Student: The target is a DUF952 domain-containing protein from Alphaproteobacteria.

Target sequence: MTAVFKILSLDDWADARRAGVVAPAPIDVKDGCIHLSAEDQVLETARLHFAGRDDLVAVEFAAEDFGDALKWEASRGGALFPHLYAPLPASKAIRARRLSRRISGRYELGEVVS

Starting nanobody: QVQLVESGGGSVQAGGSLRLSCVASGDTLSLQGRGWFRQAPGKEREGVAALITSDGSTYYADSVKGRFTVSLDNAKNTVYLQMNSLKPEDTALYYCAASLLNSKRLLDSEMYAYWGQGTQVTVSA

A model of the two together, with the target as the first chain:
Amino acid sequence: MTAVFKILSLDDWADARRAGVVAPAPIDVKDGCIHLSAEDQVLETARLHFAGRDDLVAVEFAAEDFGDALKWEASRGGALFPHLYAPLPASKAIRARRLSRRISGRYELGEVVS
Amino acid sequence: QVQLVESGGGSVQAGGSLRLSCVASGDTLSLQGRGWFRQAPGKEREGVAALITSDGSTYYADSVKGRFTVSLDNAKNTVYLQMNSLKPEDTALYYCAASLLNSKRLLDSEMYAYWGQGTQVTVSA
Repeated sequence: MTAVFKILSLDDWADARRAGVVAPAPIDVKDGCIHLSAEDQVLETARLHFAGRDDLVAVEFAAEDFGDALKWEASRGGALFPHLYAPLPASKAIRARRLSRRISGRYELGEVVS
Repeated sequence: QVQLVESGGGSVQAGGSLRLSCVASGDTLSLQGRGWFRQAPGKEREGVAALITSDGSTYYADSVKGRFTVSLDNAKNTVYLQMNSLKPEDTALYYCAASLLNSKRLLDSEMYAYWGQGTQVTVSA
């Protein structure tokens, strides 16, 4: 099983559970796919694109659940990132964990949220 | 949540025309694409026509180009499929669908989050 993650606010995750689907972020709409992170990418993504936020969760999914709709594509810097060319059902979430900020401002994965 | 309801299906003779309608309700501002799919008995569902809501761009399967036209009435949250010069091969259950993503992949059913119940179109020889 290969873990992939979507970083969301707590409110957006609650909305996704009610609606059954994760709403695409503005960049997802622009690019026509849902941007996800690999396990070794998720904390850097939080640091680079979500700095200063205290309301974040990383929602874990299994890459294998998406078949050919999930594609690993090069982005800036040459690393492969998981892009999902399909809706992201909330029901496929394995777990959601808080992204906790340390005193330094760095993120770490925290407690599982219900 | 978004609900989609199709109407306008029926039986026609080859060469005839039908117009299908699909009304969307709920969180319709989130929708980035609208599409029509069809499934004949024993076949896989296939994309027929799609429209990107932001700019009105349209995409068609080769089998229907020149005969079918997809359009959107934003005021009514309704997408239409005008089907002209119908052939027996067009006989199928037609579904409307709505996507949260906009892309030229909108003839791919995997792009769609919301689906209607389907309306039957039957074209007699």

Tutor: Every structure and outcome here is computed, with no laboratory measurement behind it.

Student: Numbering each chain sequentially, do L101F and M111W in the binder's CDR3 hurt or help binding?

Tutor: They are predicted to hurt badly. L101 originally rests against the target's P24, G32 and C33, and M111 against its Y85. The mutant has no reliable docked position. Bulky rings may crowd these surfaces, though either change could be responsible.

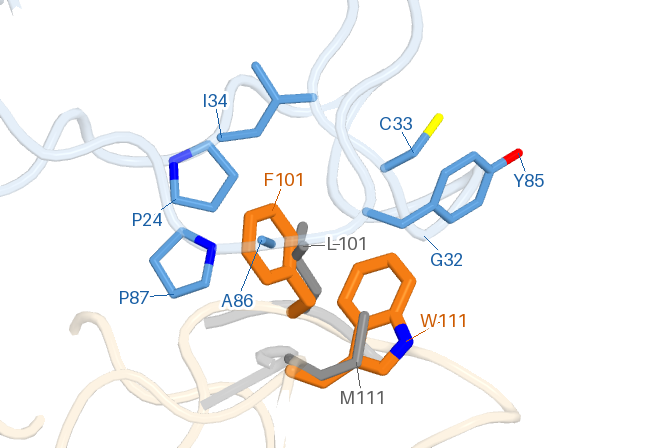
L101F and M111W near target P24, G32, C33 and Y85, with old side chains gray, new ones orange and target residues blue. The close-ups each come from a single predicted structure, whose polar contacts are dashed; the text counts only contacts that most of the models share.

Student: Is the M111I mutant going to bind worse?

Tutor: No, it is predicted to bind better, and becomes the current lead. Isoleucine only grazes the target's Y85, A86 and P87, but binder L101 now also packs against target D28, and binder N102 forms a backbone hydrogen bond with target V29. The shorter, branched side chain may let CDR3 settle more snugly.

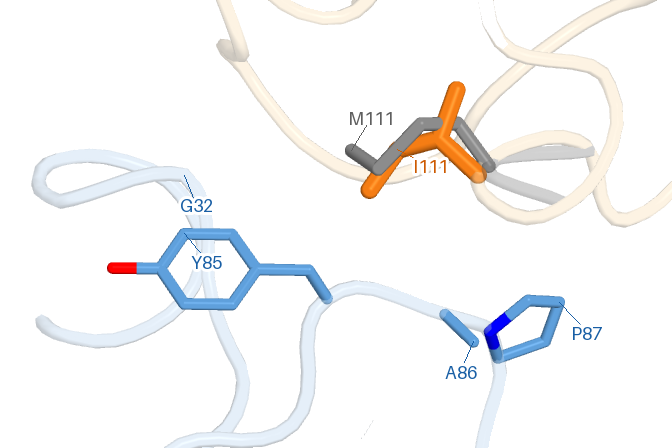
M111I beside target Y85, A86 and P87.

Student: What do S30I, N102D and E110R do to the interaction?

Tutor: They loosen it sharply in the prediction. In the current lead, S30 in CDR1 has no lasting target contact, N102 makes that backbone bond, and E110 in CDR3 brushes the target's A69 and Y85 to P87. The mutant cannot be placed confidently, so no culprit stands out.

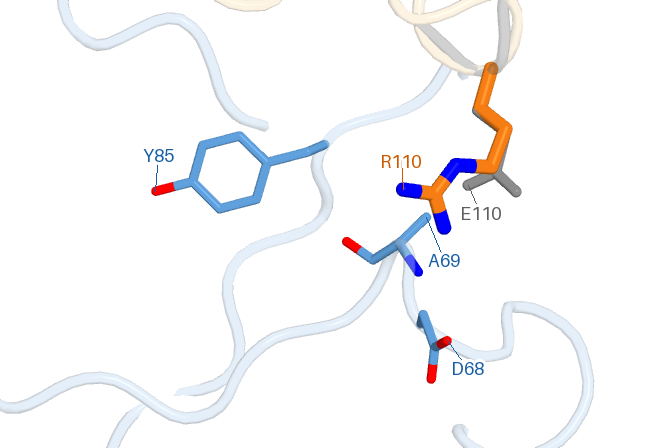
E110R near target D68, A69 and Y85, overlaid on the earlier design's pose.

Student: If you tried E110R with T53I, what would you anticipate?

Tutor: A predicted improvement, and both changes are kept. Position 53 in CDR2 makes no steady contact with either side chain. R110, however, forms a salt bridge with the target's D68, whose negative charge suits arginine better than glutamate. That is the likely explanation, although T53I may contribute indirectly.

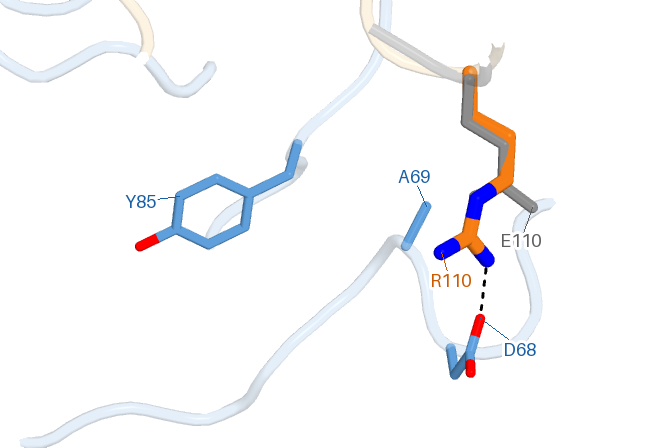
E110R with target D68, A69 and Y85.

Student: Do L100S and I111V hurt or help?

Tutor: They hurt predicted binding severely. In the current lead, these CDR3 residues lie against the target's P24 and Y85 respectively; afterward, no dependable pose emerges. Both changes remove hydrophobic bulk, which plausibly leaves those rings poorly covered.

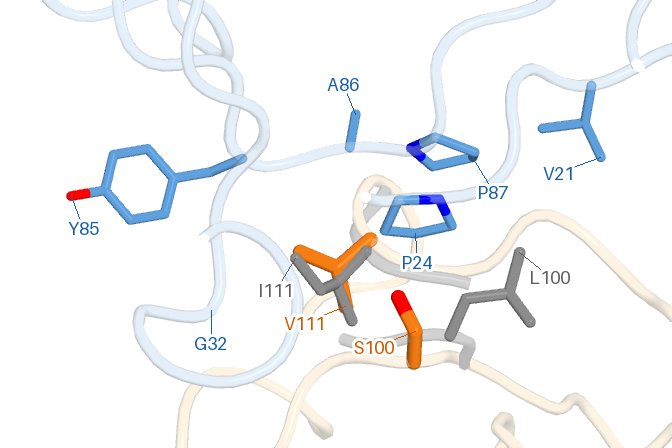
L100S and I111V near target P24 and Y85, overlaid on the earlier design's pose.

Student: Will a mutant with S57K, N102L and A113L bind worse?

Tutor: Yes, much worse by prediction, with its placement unresolved. S57 in CDR2 has no regular contact to lose, but N102 bonds to target V29, and A113 in CDR3 sits against target P87. Leucine might be too large where alanine fits, though the three effects cannot be separated.

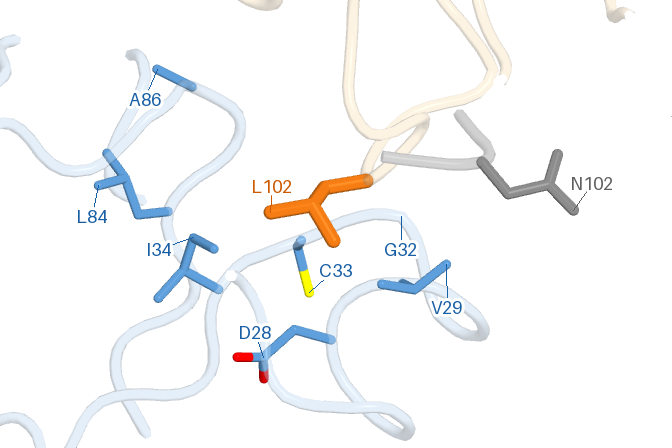
N102L near target D28, V29 and G32, overlaid on the earlier design's pose.

Student: What happens to the interaction with I52R, N102D and R105D?

Tutor: It is predicted to tighten, making this the current lead. Position 52 in CDR2 has no stable target contact before or after, and D102 keeps the backbone bond to target V29. In CDR3, R105 touches target Y85 but lies close to the positive K71; D105 gives up both. Relief of charge repulsion may explain the gain, but no change is tested alone.

N102D and E110R now both belong to the current lead, which casts suspicion on their earlier companion S30I, though the surrounding sequence differs.

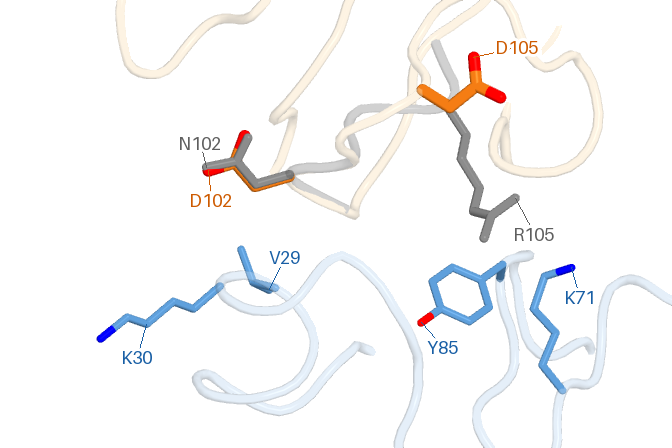
N102D and R105D with target V29, K30, K71 and Y85.

Student: What would you expect from Y114N, at the end of CDR3?

Tutor: A steep decline in predicted binding. Y114 only skims the target's V21, and asparagine has no consistent contact. The binder shifts, and its framework residue Q1 stops packing against target A19. So light a contact hardly explains the loss; perhaps tyrosine supports the binder's own shape.

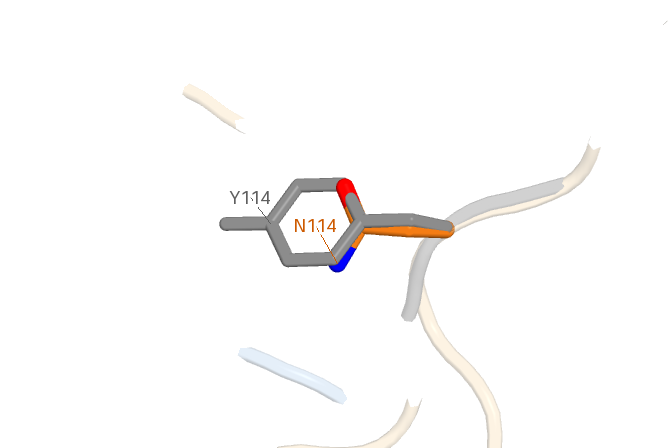
Y114N, with the old binder overlaid on the new pose and no target residue near enough to draw.

Student: Does D102S hurt or help?

Tutor: It hurts in the prediction. The backbone bond to target V29 gives way to faint contacts with V29 and G32, and new packing of binder L101 against target I34 does not compensate. Serine has the same backbone groups, so the side chain presumably influences how the loop presents them.

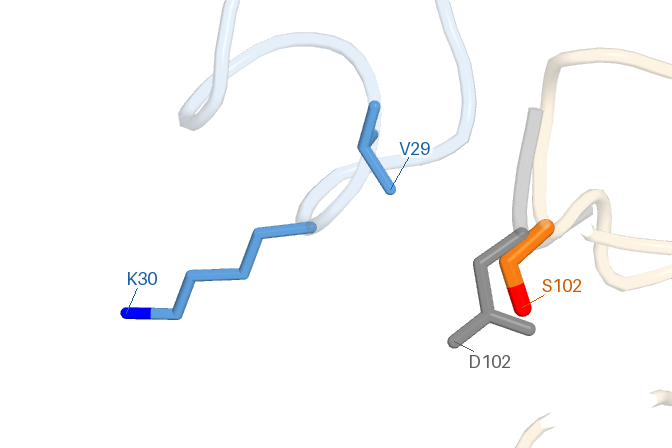
D102S beside target V29 and K30.

Student: Is Y114M going to bind worse?

Tutor: Yes, the predicted loss is large. The light touch on target V21 disappears, and binder L101 loses its packing against target D28. With polar and hydrophobic replacements both faring poorly, I infer that tyrosine itself helps hold CDR3 in position.

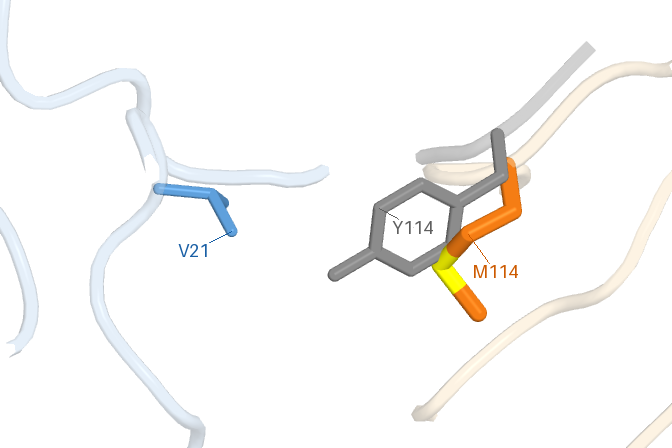
Y114M near target V21.

Student: What do D102H and S103H do to the interaction?

Tutor: They are predicted to weaken it greatly. Yet H102 keeps the backbone bond and also packs against target V29, while its CDR3 neighbor goes from grazing target G32 to lying against Y85. The contacts do not explain this result: touching more of the target need not mean fitting better.

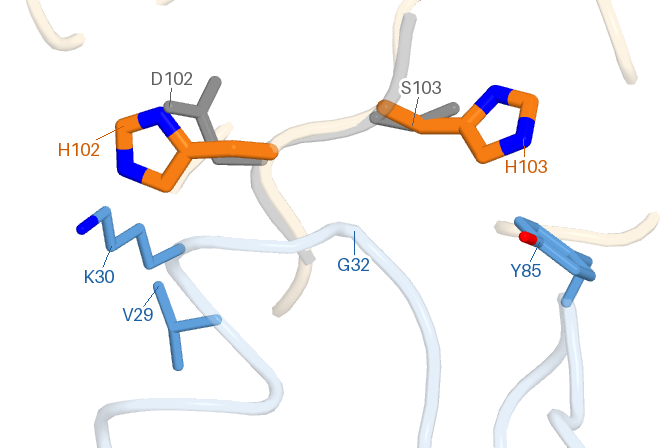
D102H and S103H with target V29, G32 and Y85.

Student: And if you tried S103H with L101N?

Tutor: I would expect a major decline, and the model finds no convincing pose. In the current lead, L101 nestles among the target's P24, D28, G32 and C33, while S103 just reaches G32. Polar asparagine probably replaces that packing poorly, but S103H appears in the previous loss too, so blame is uncertain.

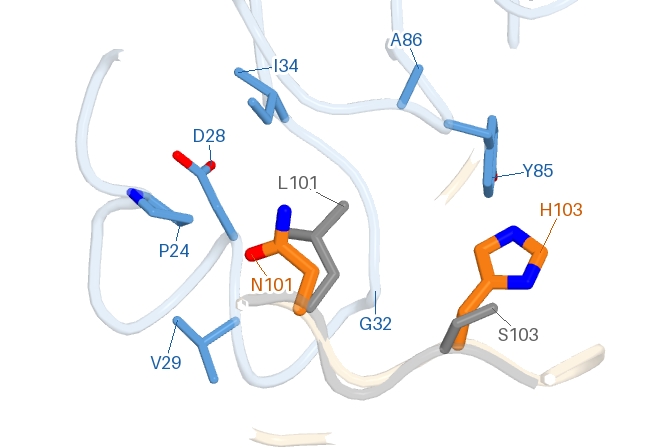
L101N and S103H near target P24, D28, G32 and Y85, overlaid on the earlier design's pose.

Student: Do R110W and I111M hurt or help?

Tutor: They hurt considerably in the model, leaving the docking uncertain. Tryptophan cannot reproduce R110's salt bridge to target D68. Position 111, lightly touching the target's Y85 to P87, also reverts to the methionine that isoleucine outperformed. Both could contribute.

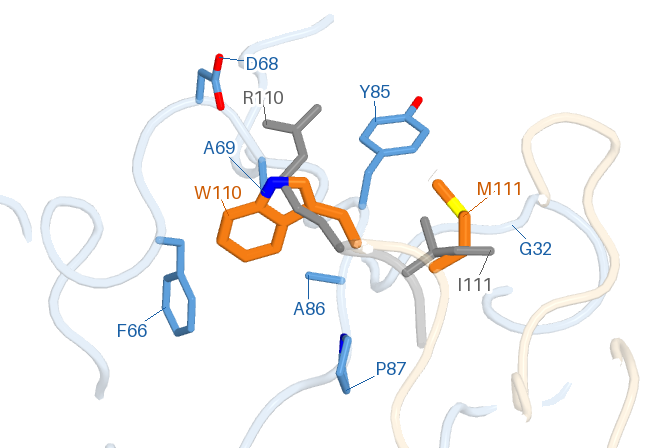
R110W and I111M near target D68, Y85 and P87, overlaid on the earlier design's pose.

Student: Does a mutant with L100A, R110K and I111R bind worse?

Tutor: Yes, far worse as computed, and without a trustworthy pose. Alanine offers less surface to target P24, and arginine puts a charge where isoleucine meets the largely nonpolar Y85 to P87 stretch. Lysine could in principle still pair with target D68, so this says little about R110K alone.

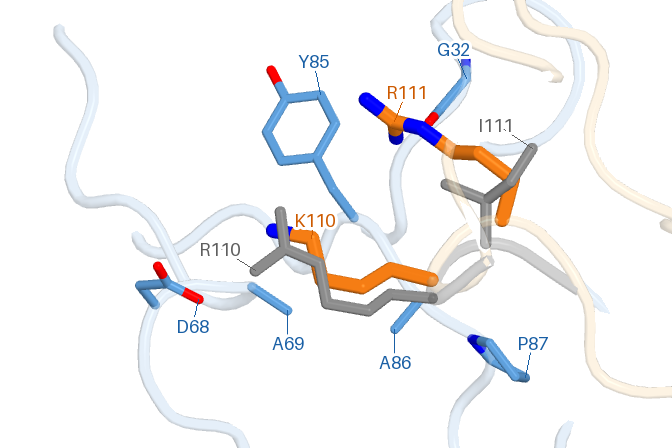
R110K and I111R near target D68, Y85 and P87, overlaid on the earlier design's pose.

Student: What do L100F and D102L do to the interaction?

Tutor: Nothing notable to its predicted strength, so the current lead stays. The binder does move, though. F100 covers target I34 as well as P24, and L102 packs against target G32, switching its backbone bond there from V29. Binder Q1 gains hydrogen bonds to target D15 and the V21 backbone, plus packing against A23. Meanwhile, binder Q32 loses target V29, and binder L101 loses P24 and D28. The gains and losses seem to cancel.

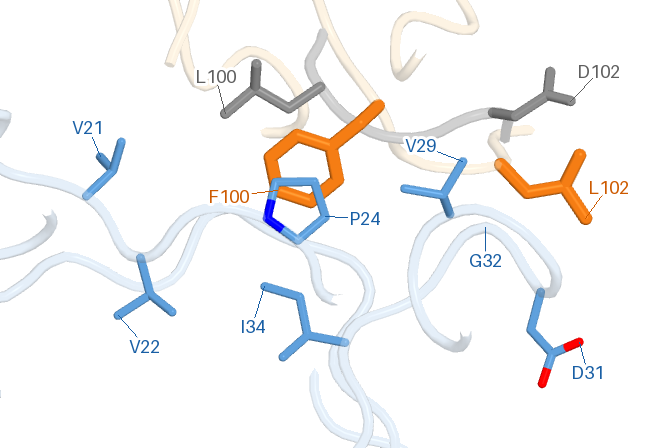
L100F and D102L with target P24, V29, G32 and I34.

Student: What would you anticipate from L100D, D102P and D105R?

Tutor: A large predicted decline, with no well-defined pose. Aspartate puts a charge where leucine meets target P24. Proline lacks the backbone NH and restricts the loop, which may disrupt bonding to target V29. Arginine, replacing an aspartate with no steady contact, may restore repulsion with target K71. Any of these could matter.

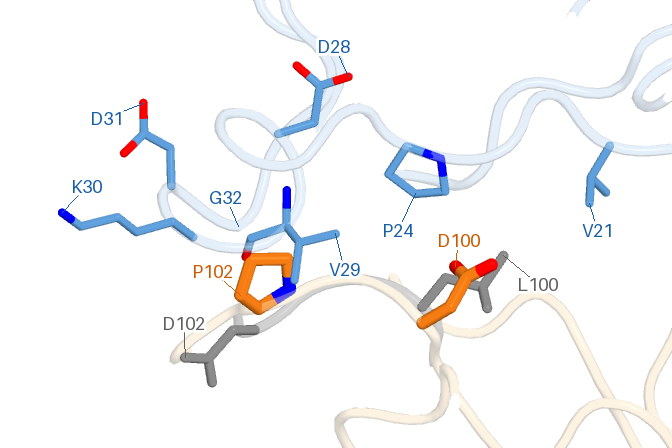
L100D and D102P near target P24 and V29, overlaid on the earlier design's pose.

Student: Which design comes out best overall?

Tutor: The one carrying I52R, T53I, N102D, R105D, E110R and M111I. It is predicted to bind far better than the starting nanobody, with a confidently modelled interface.

Final sequence: QVQLVESGGGSVQAGGSLRLSCVASGDTLSLQGRGWFRQAPGKEREGVAALRISDGSTYYADSVKGRFTVSLDNAKNTVYLQMNSLKPEDTALYYCAASLLDSKDLLDSRIYAYWGQGTQVTVSA

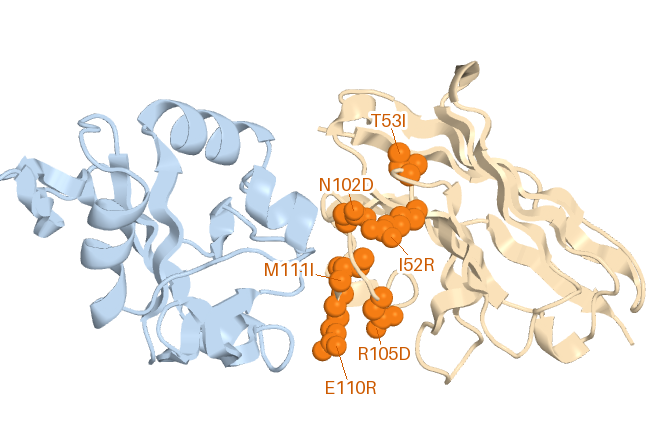
The whole final complex, with the target pale blue, the binder pale orange and side chains that differ from the start as orange spheres.

Student: So what does this target want from a binder?

Tutor: The predictions favor an interface carried mainly by CDR3. They prefer a sizable hydrophobic residue at binder position 100 against target P24, and leucine at 101 among target P24, D28, G32 and C33. At 102, aspartate beats serine and maintains a backbone bond to target V29. Arginine at 110 pairs with target D68, isoleucine beats methionine at 111, and a small alanine at 113 fits against target P87. Tyrosine at 114 matters despite its slight contact. Outside CDR3, binder Q1 holds target A19, and binder Q32 rests on target V29.

The predictions argue most directly against replacing Y114 with asparagine or methionine, or D102 with serine. More tentatively, since these changes come in groups, they disfavor small or polar residues at 100, an aromatic or polar residue at 101, histidine at 103, bulky or charged residues at 111, and a positive charge at 105 near the target's K71.